Client: The target is the YCII-related domain-containing protein from Actinomycetes.
Target sequence: MGKYMVVYTGLPGQDEDPAEVRAAWERWFQELGAAVTDPGDVFTAGRTVATDGSSSDGTRTKLTGYTMLEADDLDAAVAMAAKCPGLANAAIEVYASVPLDSL
Starting binder, the first parent: QRRKLSSEEFDRRLEEVFPGEDSEPLVEAYKDFRKVALDPDNDDEDELDELFYEAVRLAKELPGPDKFTFLMMAVDLYQRRKKERKKKKQ
Every structure and every binding outcome here is computed, by scoring modelled complexes, and none is measured. Take the first design: Asp76 to Phe. Asp76 sits in the binder's helix 4, against the target's Leu11 and Pro12. Is this substitution affinity-enhancing, affinity-reducing or affinity-neutral?

Consultant: Affinity-neutral, by prediction, so the parent stays as it is. Phe76 keeps Leu11 and Pro12 and adds the target's Gly13 and Gln14. Meanwhile, the binder's Tyr30 loses its hydrogen bond to Gln14, and Arg34 shifts from that residue's side chain to its backbone. The added aromatic contact may simply be offset by the disturbed polar contacts.

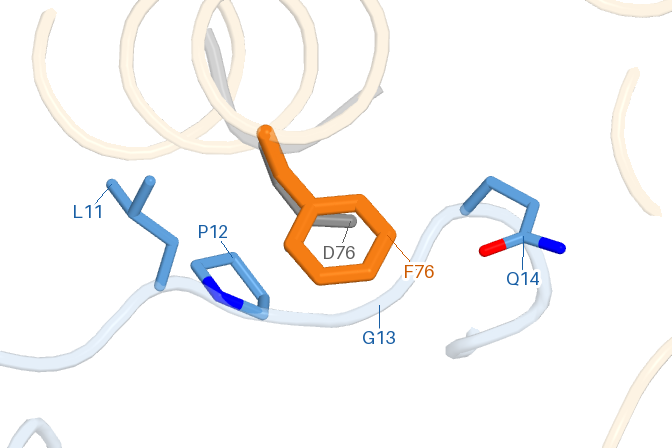
Asp76 to Phe beside the target's Leu11, Pro12, Gly13 and Gln14, with the old side chain gray, the new one orange and the target's residues blue. The close-ups each come from a single predicted structure, whose polar contacts are dashed; the text counts only contacts that most of the models share.

Client: Next, Phe68 to Met, also in helix 4. Phe68 lies against the target's Tyr8, Trp25 and Val42. What's the predicted binding outcome?

Consultant: A large predicted improvement, and Met68 joins the parent. Met68 still meets Tyr8 and Trp25 but exchanges Val42 for Phe29. Nearby, the binder's Pro65 also reaches Trp25 and Phe29. A likely reason is that a slim, flexible side chain fits among these bulky target residues more easily than a rigid ring does.

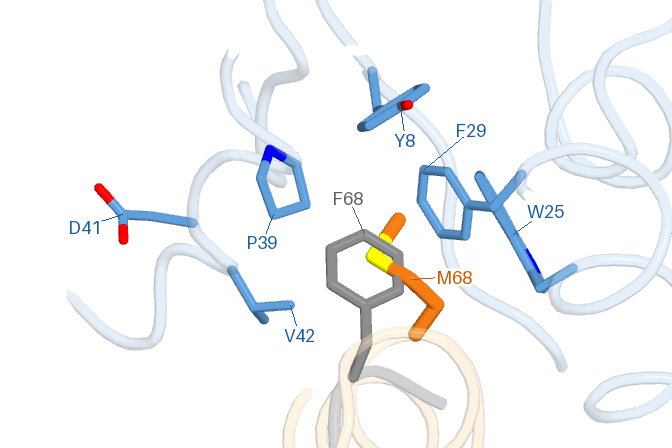
Phe68 to Met among the target's Tyr8, Trp25, Phe29, Pro39, Asp41 and Val42.

Client: The next design makes three substitutions: Lys4 to Ala, Arg13 to Glu and Met68 to Ile. Lys4, in the N-terminal loop, forms a salt bridge with the target's Asp15. Arg13, in helix 1, pairs with Asp17 and touches Pro18. Met68 meets Tyr8, Trp25 and Phe29. Does this give better affinity than the parent has?

Consultant: No, poorer affinity is predicted, and the parent stands. Ala4 hardly reaches Asp15, Glu13 places a negative charge near the negative Asp17, and Ile68 loses Tyr8. Losing two favorable charge pairs probably contributes, but the three changes come together, so their shares can't be separated.

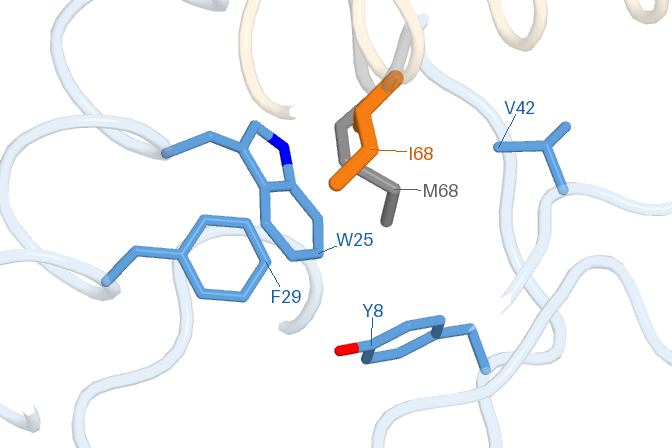
Met68 to Ile, one of three substitutions in this design, near the target's Tyr8, Trp25, Phe29 and Val42.

Client: Another triple: Val17 to Gly, Pro65 to Ala and Met73 to Phe. Val17, in helix 1, touches the target's Pro18 and Ala19. Pro65, in helix 4, touches Trp25, Glu26 and Phe29. Met73, also in helix 4, covers Pro12, Glu16, Pro18 and Val21, while its backbone hydrogen-bonds to Gln14. Would this help or hurt the interaction?

Consultant: Help, according to the predictions, and all three substitutions enter the parent. Gly17 gives up nearly all its contact, Ala65 keeps all three of its neighbors, and Phe73 keeps everything Met73 had while adding Gly13. The binder's Leu14 now reaches Pro18, and its Phe18 reaches Arg22. The broader aromatic surface at 73 may matter, though nothing here isolates it from the other two changes.

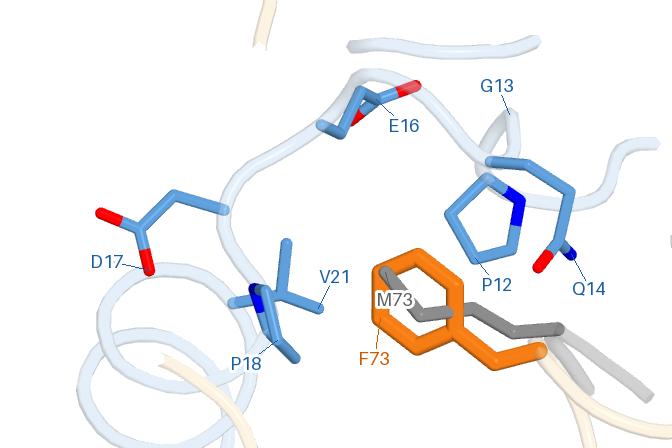
Met73 to Phe, one of three substitutions in this design, near the target's Pro12, Gly13, Gln14, Glu16, Asp17, Pro18 and Val21.

Client: Now a single change in helix 1, Phe10 to Ile. Phe10 rests against the target's Gln14 and Pro18. Categorise it: affinity-enhancing, affinity-reducing or affinity-neutral?

Consultant: Affinity-reducing, by prediction; the parent keeps Phe10. Ile10 holds on to Pro18 but swaps Gln14 for Asp15. The hydrogen bonds from the binder's Tyr30 and Arg34 to Gln14 disappear as well. Ile is smaller and lacks a ring, so it probably covers this patch less fully.

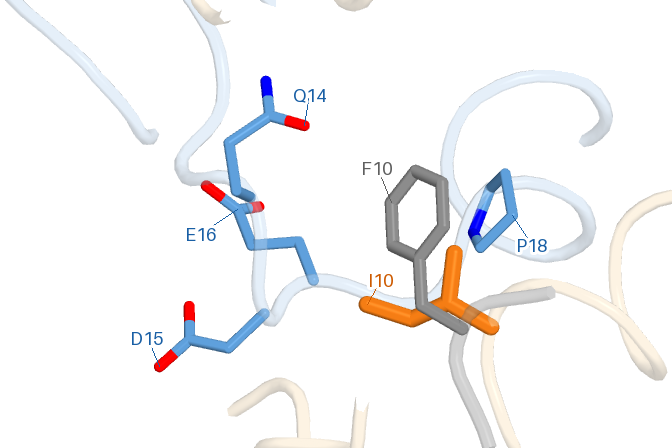
Phe10 to Ile near the target's Gln14, Asp15, Glu16 and Pro18.

Client: Three together: Leu5 to Tyr, Phe73 to His and Asp76 to Met. Leu5, in the N-terminal loop, touches the target's Asp15, Glu16 and Asp17 and shares a backbone-to-backbone hydrogen bond with Asp15. Phe73 has the contacts just described. Asp76 touches Leu11 and hydrogen-bonds to Gln14. What's the binding outcome?

Consultant: A large reduction in predicted affinity, so none of the three is kept. Tyr5 gains a hydrogen bond to Asp17 but loses the backbone one to Asp15. His73 retains only Pro12, and Met76 touches Leu11 and Gln14. The most visible loss is at 73, where a smaller, more polar ring leaves a greasy patch largely uncovered, but the design doesn't test that change alone.

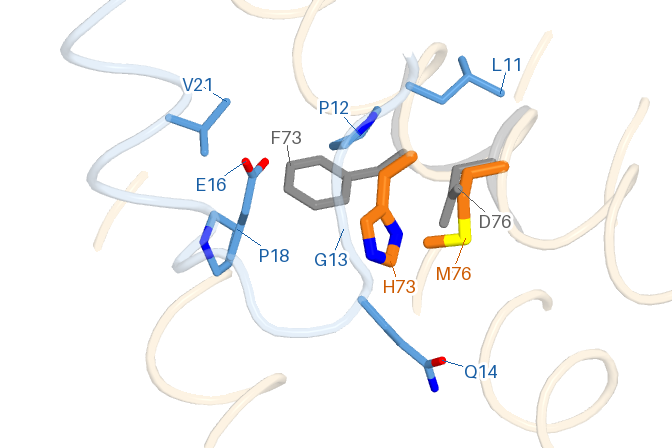
Phe73 to His and Asp76 to Met, near the target's Leu11, Pro12, Gly13, Gln14, Glu16, Pro18 and Val21.

Client: And Phe18 to Tyr, Arg34 to Leu and Phe73 to Ile? Phe18, in the loop after helix 1, lies on the target's Arg22. Arg34, in helix 2, hydrogen-bonds to Gln14, and Phe73 is the helix 4 anchor already discussed. Does the trio give better affinity than the parent has?

Consultant: No, much poorer affinity is predicted, and the parent is unchanged. The model doesn't settle on a reliable placement for the binder, so there are no new contacts to interpret. Leu34 can't replace the hydrogen bond Arg34 makes, and Ile73 is smaller than Phe, but which change does the damage is unknown.

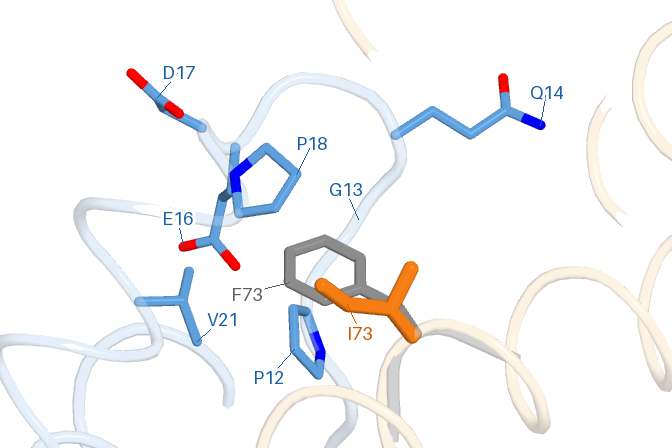
Phe73 to Ile, one of three substitutions in this design, near the target's Pro12, Gly13, Gln14, Glu16, Asp17, Pro18 and Val21.

Client: Take position 18 by itself, then: Phe18 to Leu, with the same Arg22 contact at stake. Would it help or hurt?

Consultant: Hurt, by prediction, and Phe18 stays. Leu18 has no lasting contact with the target. Elsewhere, the binder's Leu5 comes away from Asp15 and Tyr30 loses its hydrogen bond to Gln14. The likely reason is that Leu lacks the broad, flat ring that Phe lays against Arg22.

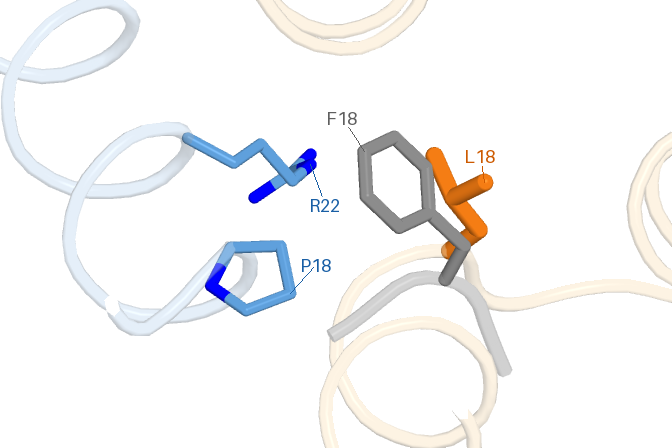
Phe18 to Leu near the target's Pro18 and Arg22.

Client: Back to helix 1 for Phe10 to Lys, where Phe10 touches the target's Gln14 and Pro18. Is it affinity-enhancing, affinity-reducing or affinity-neutral?

Consultant: Affinity-reducing, and by a large margin in the predictions; the parent keeps Phe10. The Lys10 side chain does hydrogen-bond to the backbone of Gln14, but contact with Pro18 is gone. The binder's Lys4 and Leu5 also lose their contacts with Asp15. One polar bond probably can't repay the loss of an aromatic side chain on this surface.

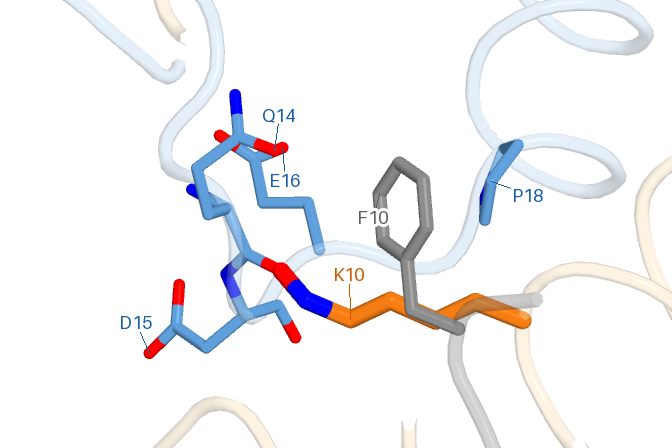
Phe10 to Lys near the target's Gln14, Asp15, Glu16 and Pro18.

Client: Two changes in helix 4: Gly64 to Pro and Asp66 to Ala. Gly64 only just comes near the target's Phe29 and Pro39, while Asp66 forms a salt bridge with Arg22. What's the outcome?

Consultant: A predicted improvement, and both substitutions enter the parent. Pro64 now makes real contact with Phe29 and Pro39. Ala66 gives up the salt bridge but still touches Arg22, and the binder's Lys67 loses its own salt bridge with the target's Asp41. The added nonpolar contact from Pro64 may outweigh those charge pairs, although the two substitutions aren't separated.

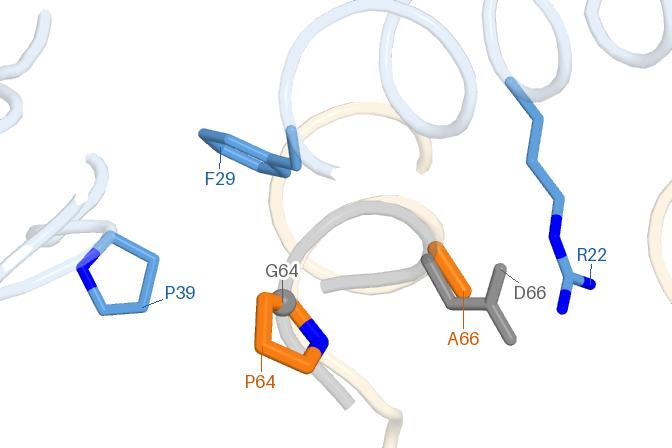
Gly64 to Pro and Asp66 to Ala near the target's Arg22, Phe29 and Pro39.

Client: Next, Val75 to Ser in helix 4. Val75 touches the target's Leu11 and Thr44. Does Ser give better affinity than the parent has?

Consultant: No, about equal affinity is predicted, so Val75 remains. Ser75 keeps Leu11, loses Thr44, and its side chain hydrogen-bonds to the backbone of the target's Phe43. The salt bridge between the binder's Lys4 and Asp15 is lost too. A new polar contact in exchange for a nonpolar one may roughly balance out.

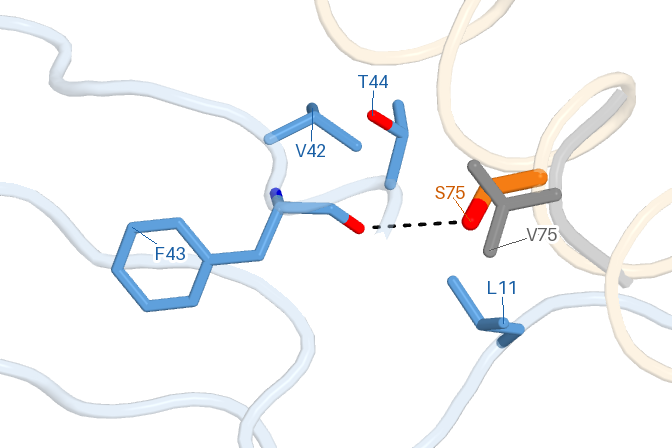
Val75 to Ser near the target's Leu11, Val42, Phe43 and Thr44.

Client: What about Lys4 to His, in the N-terminal loop? Lys4 touches the target's Asp15 and forms a salt bridge with it. Would the change help or hurt?

Consultant: Neither, really, in the predictions, and Lys4 stays. His4 replaces the salt bridge with a hydrogen bond to the same Asp15. Keeping a polar partner for that acid may be enough here.

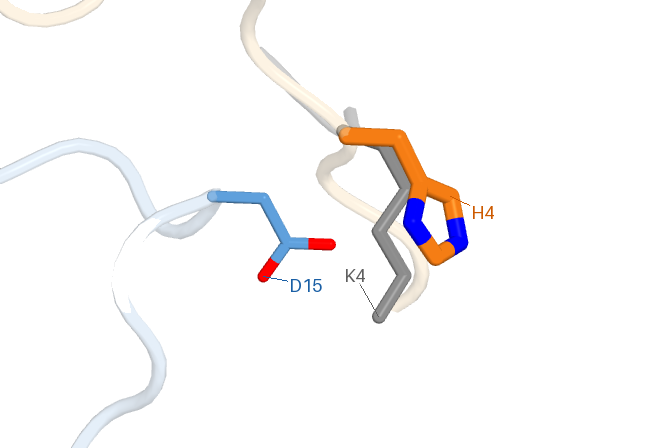
Lys4 to His beside the target's Asp15.

Client: Close by in the same loop, Arg2 to Asn. In the parent, Arg2 comes near the target's Glu20 without firm contact. How would you categorise this one?

Consultant: Affinity-neutral, by prediction; Arg2 remains. Asn2 makes no lasting contact, and the binder's Lys4 loses its salt bridge with Asp15. With so little contact at position 2 beforehand, there is probably little to lose there.

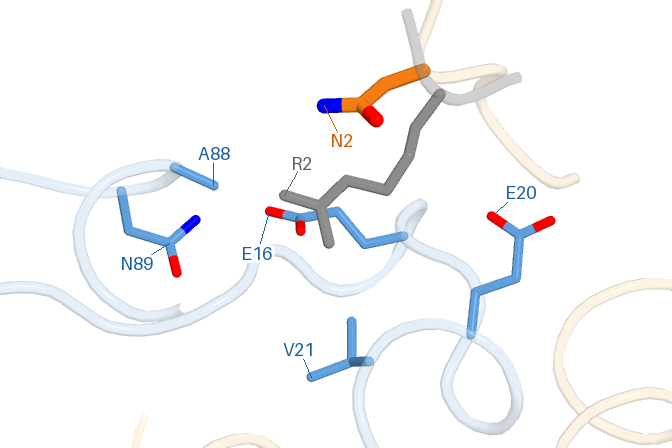
Arg2 to Asn near the target's Glu16, Glu20, Val21, Ala88 and Asn89.

Client: Another triple: Leu14 to Asp, Met68 to Ile and Arg80 to Ser. Leu14, in helix 1, touches the target's Pro18. Met68 touches Tyr8 and Trp25, and Arg80, in helix 4, is loosely near Gly13. What's the binding outcome?

Consultant: A predicted reduction, and the parent stands. Asp14 and Ser80 have no dependable contacts, while Ile68 keeps Trp25 but trades Tyr8 for Val42. The binder's Arg13 also loses its salt bridge with Asp17. A charged Asp is a poor substitute for Leu against Pro18, which may be part of the cause, but the effects remain mixed.

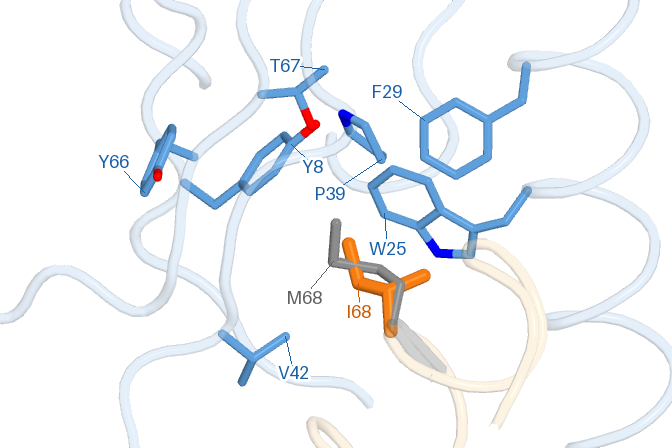
Met68 to Ile, one of three substitutions in this design, near the target's Tyr8, Trp25, Phe29, Pro39, Val42, Tyr66 and Thr67.

Client: Consider Leu14 to Lys with Phe73 to Val. Leu14 touches Pro18; Phe73 covers the target's Pro12, Glu16, Pro18 and Val21, with its backbone bonded to Gln14. Does the pair give better affinity than the parent has?

Consultant: No, far poorer affinity is predicted, and neither is kept. Lys14 makes no stable contact, and Val73 retains only the backbone hydrogen bond to Gln14. Val is probably too small to cover the patch that Phe73 fills, though Lys14 may share the blame.

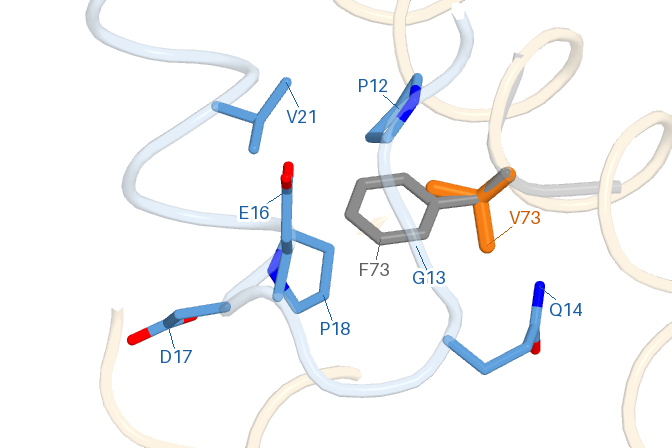
Phe73 to Val, one of two substitutions in this design, near the target's Pro12, Gly13, Gln14, Glu16, Asp17, Pro18 and Val21.

Client: Three more in helix 4: Ala65 to Ile, Met68 to Leu and Arg80 to Asn. Ala65 touches the target's Trp25, Glu26 and Phe29; Met68 touches Tyr8 and Trp25; Arg80 is only loosely near Gly13. Help or hurt?

Consultant: Hurt, by prediction, so the parent is unchanged. Ile65 keeps its three neighbors, but Leu68 leaves Tyr8 and Trp25 for Phe29, Asp41 and Val42. Asn80 has no lasting contact, and the binder's Pro64 comes off Phe29. The bulkier Ile65 and branched Leu68 may fit less well together, but the contacts can't apportion the loss.

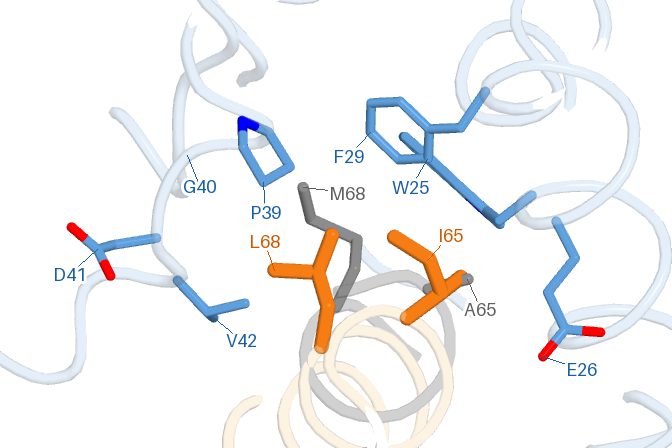
Ala65 to Ile and Met68 to Leu near the target's Trp25, Glu26, Phe29, Pro39, Gly40, Asp41 and Val42.

Client: Now Pro19 to Gln, in the loop after helix 1, with Lys67 to Trp in helix 4. Pro19 is only marginally near the target's Arg22, and Lys67 has no steady contact. How do you categorise the pair?

Consultant: Affinity-reducing, by prediction, and neither is carried forward. Trp67 gains Pro39, Gly40 and Asp41, while Gln19 touches nothing consistently. The binder's Met68 loses Tyr8. The contacts don't clearly explain the result, since more are gained than lost; extra surface alone evidently doesn't guarantee a better prediction.

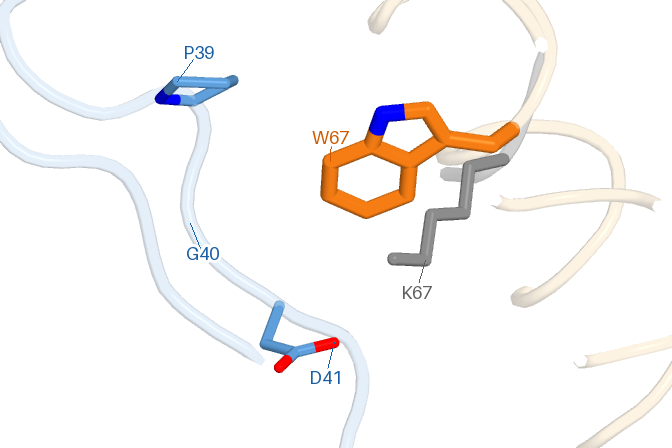
Lys67 to Trp, one of two substitutions in this design, near the target's Pro39, Gly40 and Asp41.

Client: And Phe10 to Tyr with Leu77 to Met? Phe10 touches the target's Gln14 and Pro18, and Leu77, in helix 4, touches Gln14. What's the outcome?

Consultant: A predicted reduction; the parent keeps both original residues. Tyr10 and Met77 touch the same target residues as before, but the binder's Lys4 loses its contacts with Asp15, and Leu5 loses its backbone hydrogen bond there. Tyr's added hydroxyl may sit less comfortably in a spot that suits plain Phe, though Met77 could also contribute.

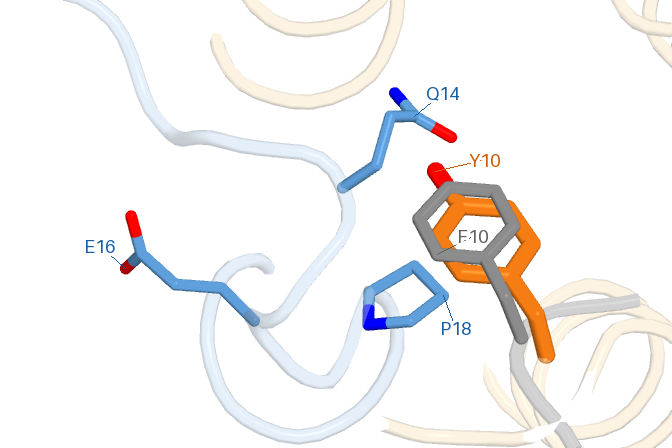
Phe10 to Tyr, one of two substitutions in this design, near the target's Gln14, Glu16 and Pro18.

Client: That is the last design. Which is best overall?

Consultant: The parent as it stands after Gly64 to Pro and Asp66 to Ala. It also carries Phe68 to Met, Val17 to Gly, Pro65 to Ala and Met73 to Phe, and its predicted affinity is far better than the starting binder's.
Final design: QRRKLSSEEFDRRLEEGFPGEDSEPLVEAYKDFRKVALDPDNDDEDELDELFYEAVRLAKELPPAAKMTFLMFAVDLYQRRKKERKKKKQ

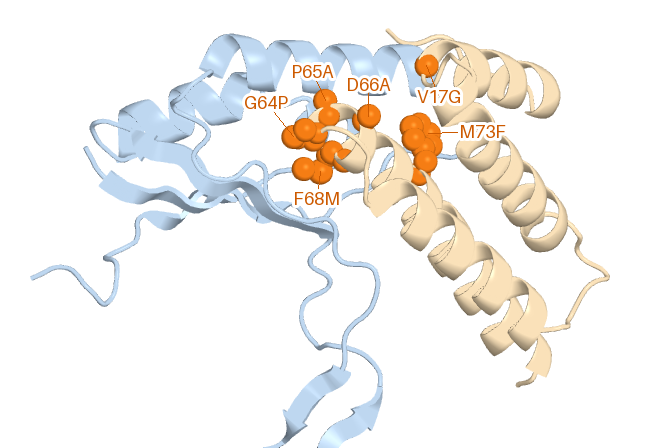
The whole final complex, with the target pale blue, the binder pale orange and the side chains that differ from the start shown as orange spheres.

Client: So what does this target want from a binder?

Consultant: The predictions favor a nonpolar helix 4 laid across the target, supported by helix 1 and the N-terminal loop. Position 73 wants a large aromatic: Phe arrives with an improvement, while His, Ile and Val all appear in designs that fall far behind, always with other changes. Position 68 favors flexible Met, which clearly beats Phe on its own against Tyr8 and Trp25; Ile and Leu appear only in weaker combinations. Small Ala at 65 and Pro at 64 suit the region around Trp25, Phe29 and Pro39, though both come from grouped changes.

In helix 1, position 10 wants Phe. Ile and Lys each lose affinity on their own in the predictions, Lys heavily, and Tyr does no better in a pair. Phe18 also earns its place over Arg22, and Leu14 looks preferable to a charged residue beside Pro18, with the doubt that grouped changes bring.

Around the target's acidic Asp15 and Asp17, basic or hydrogen-bonding side chains are sensible: Lys or His at 4, and Arg at 13. Avoid placing an acid opposite Asp17, trimming the aromatic anchors, or adding bulk merely to gain contacts. Positions 2, 75 and 76 tolerate the single changes tried there, so they offer room to vary, but no predicted gain so far.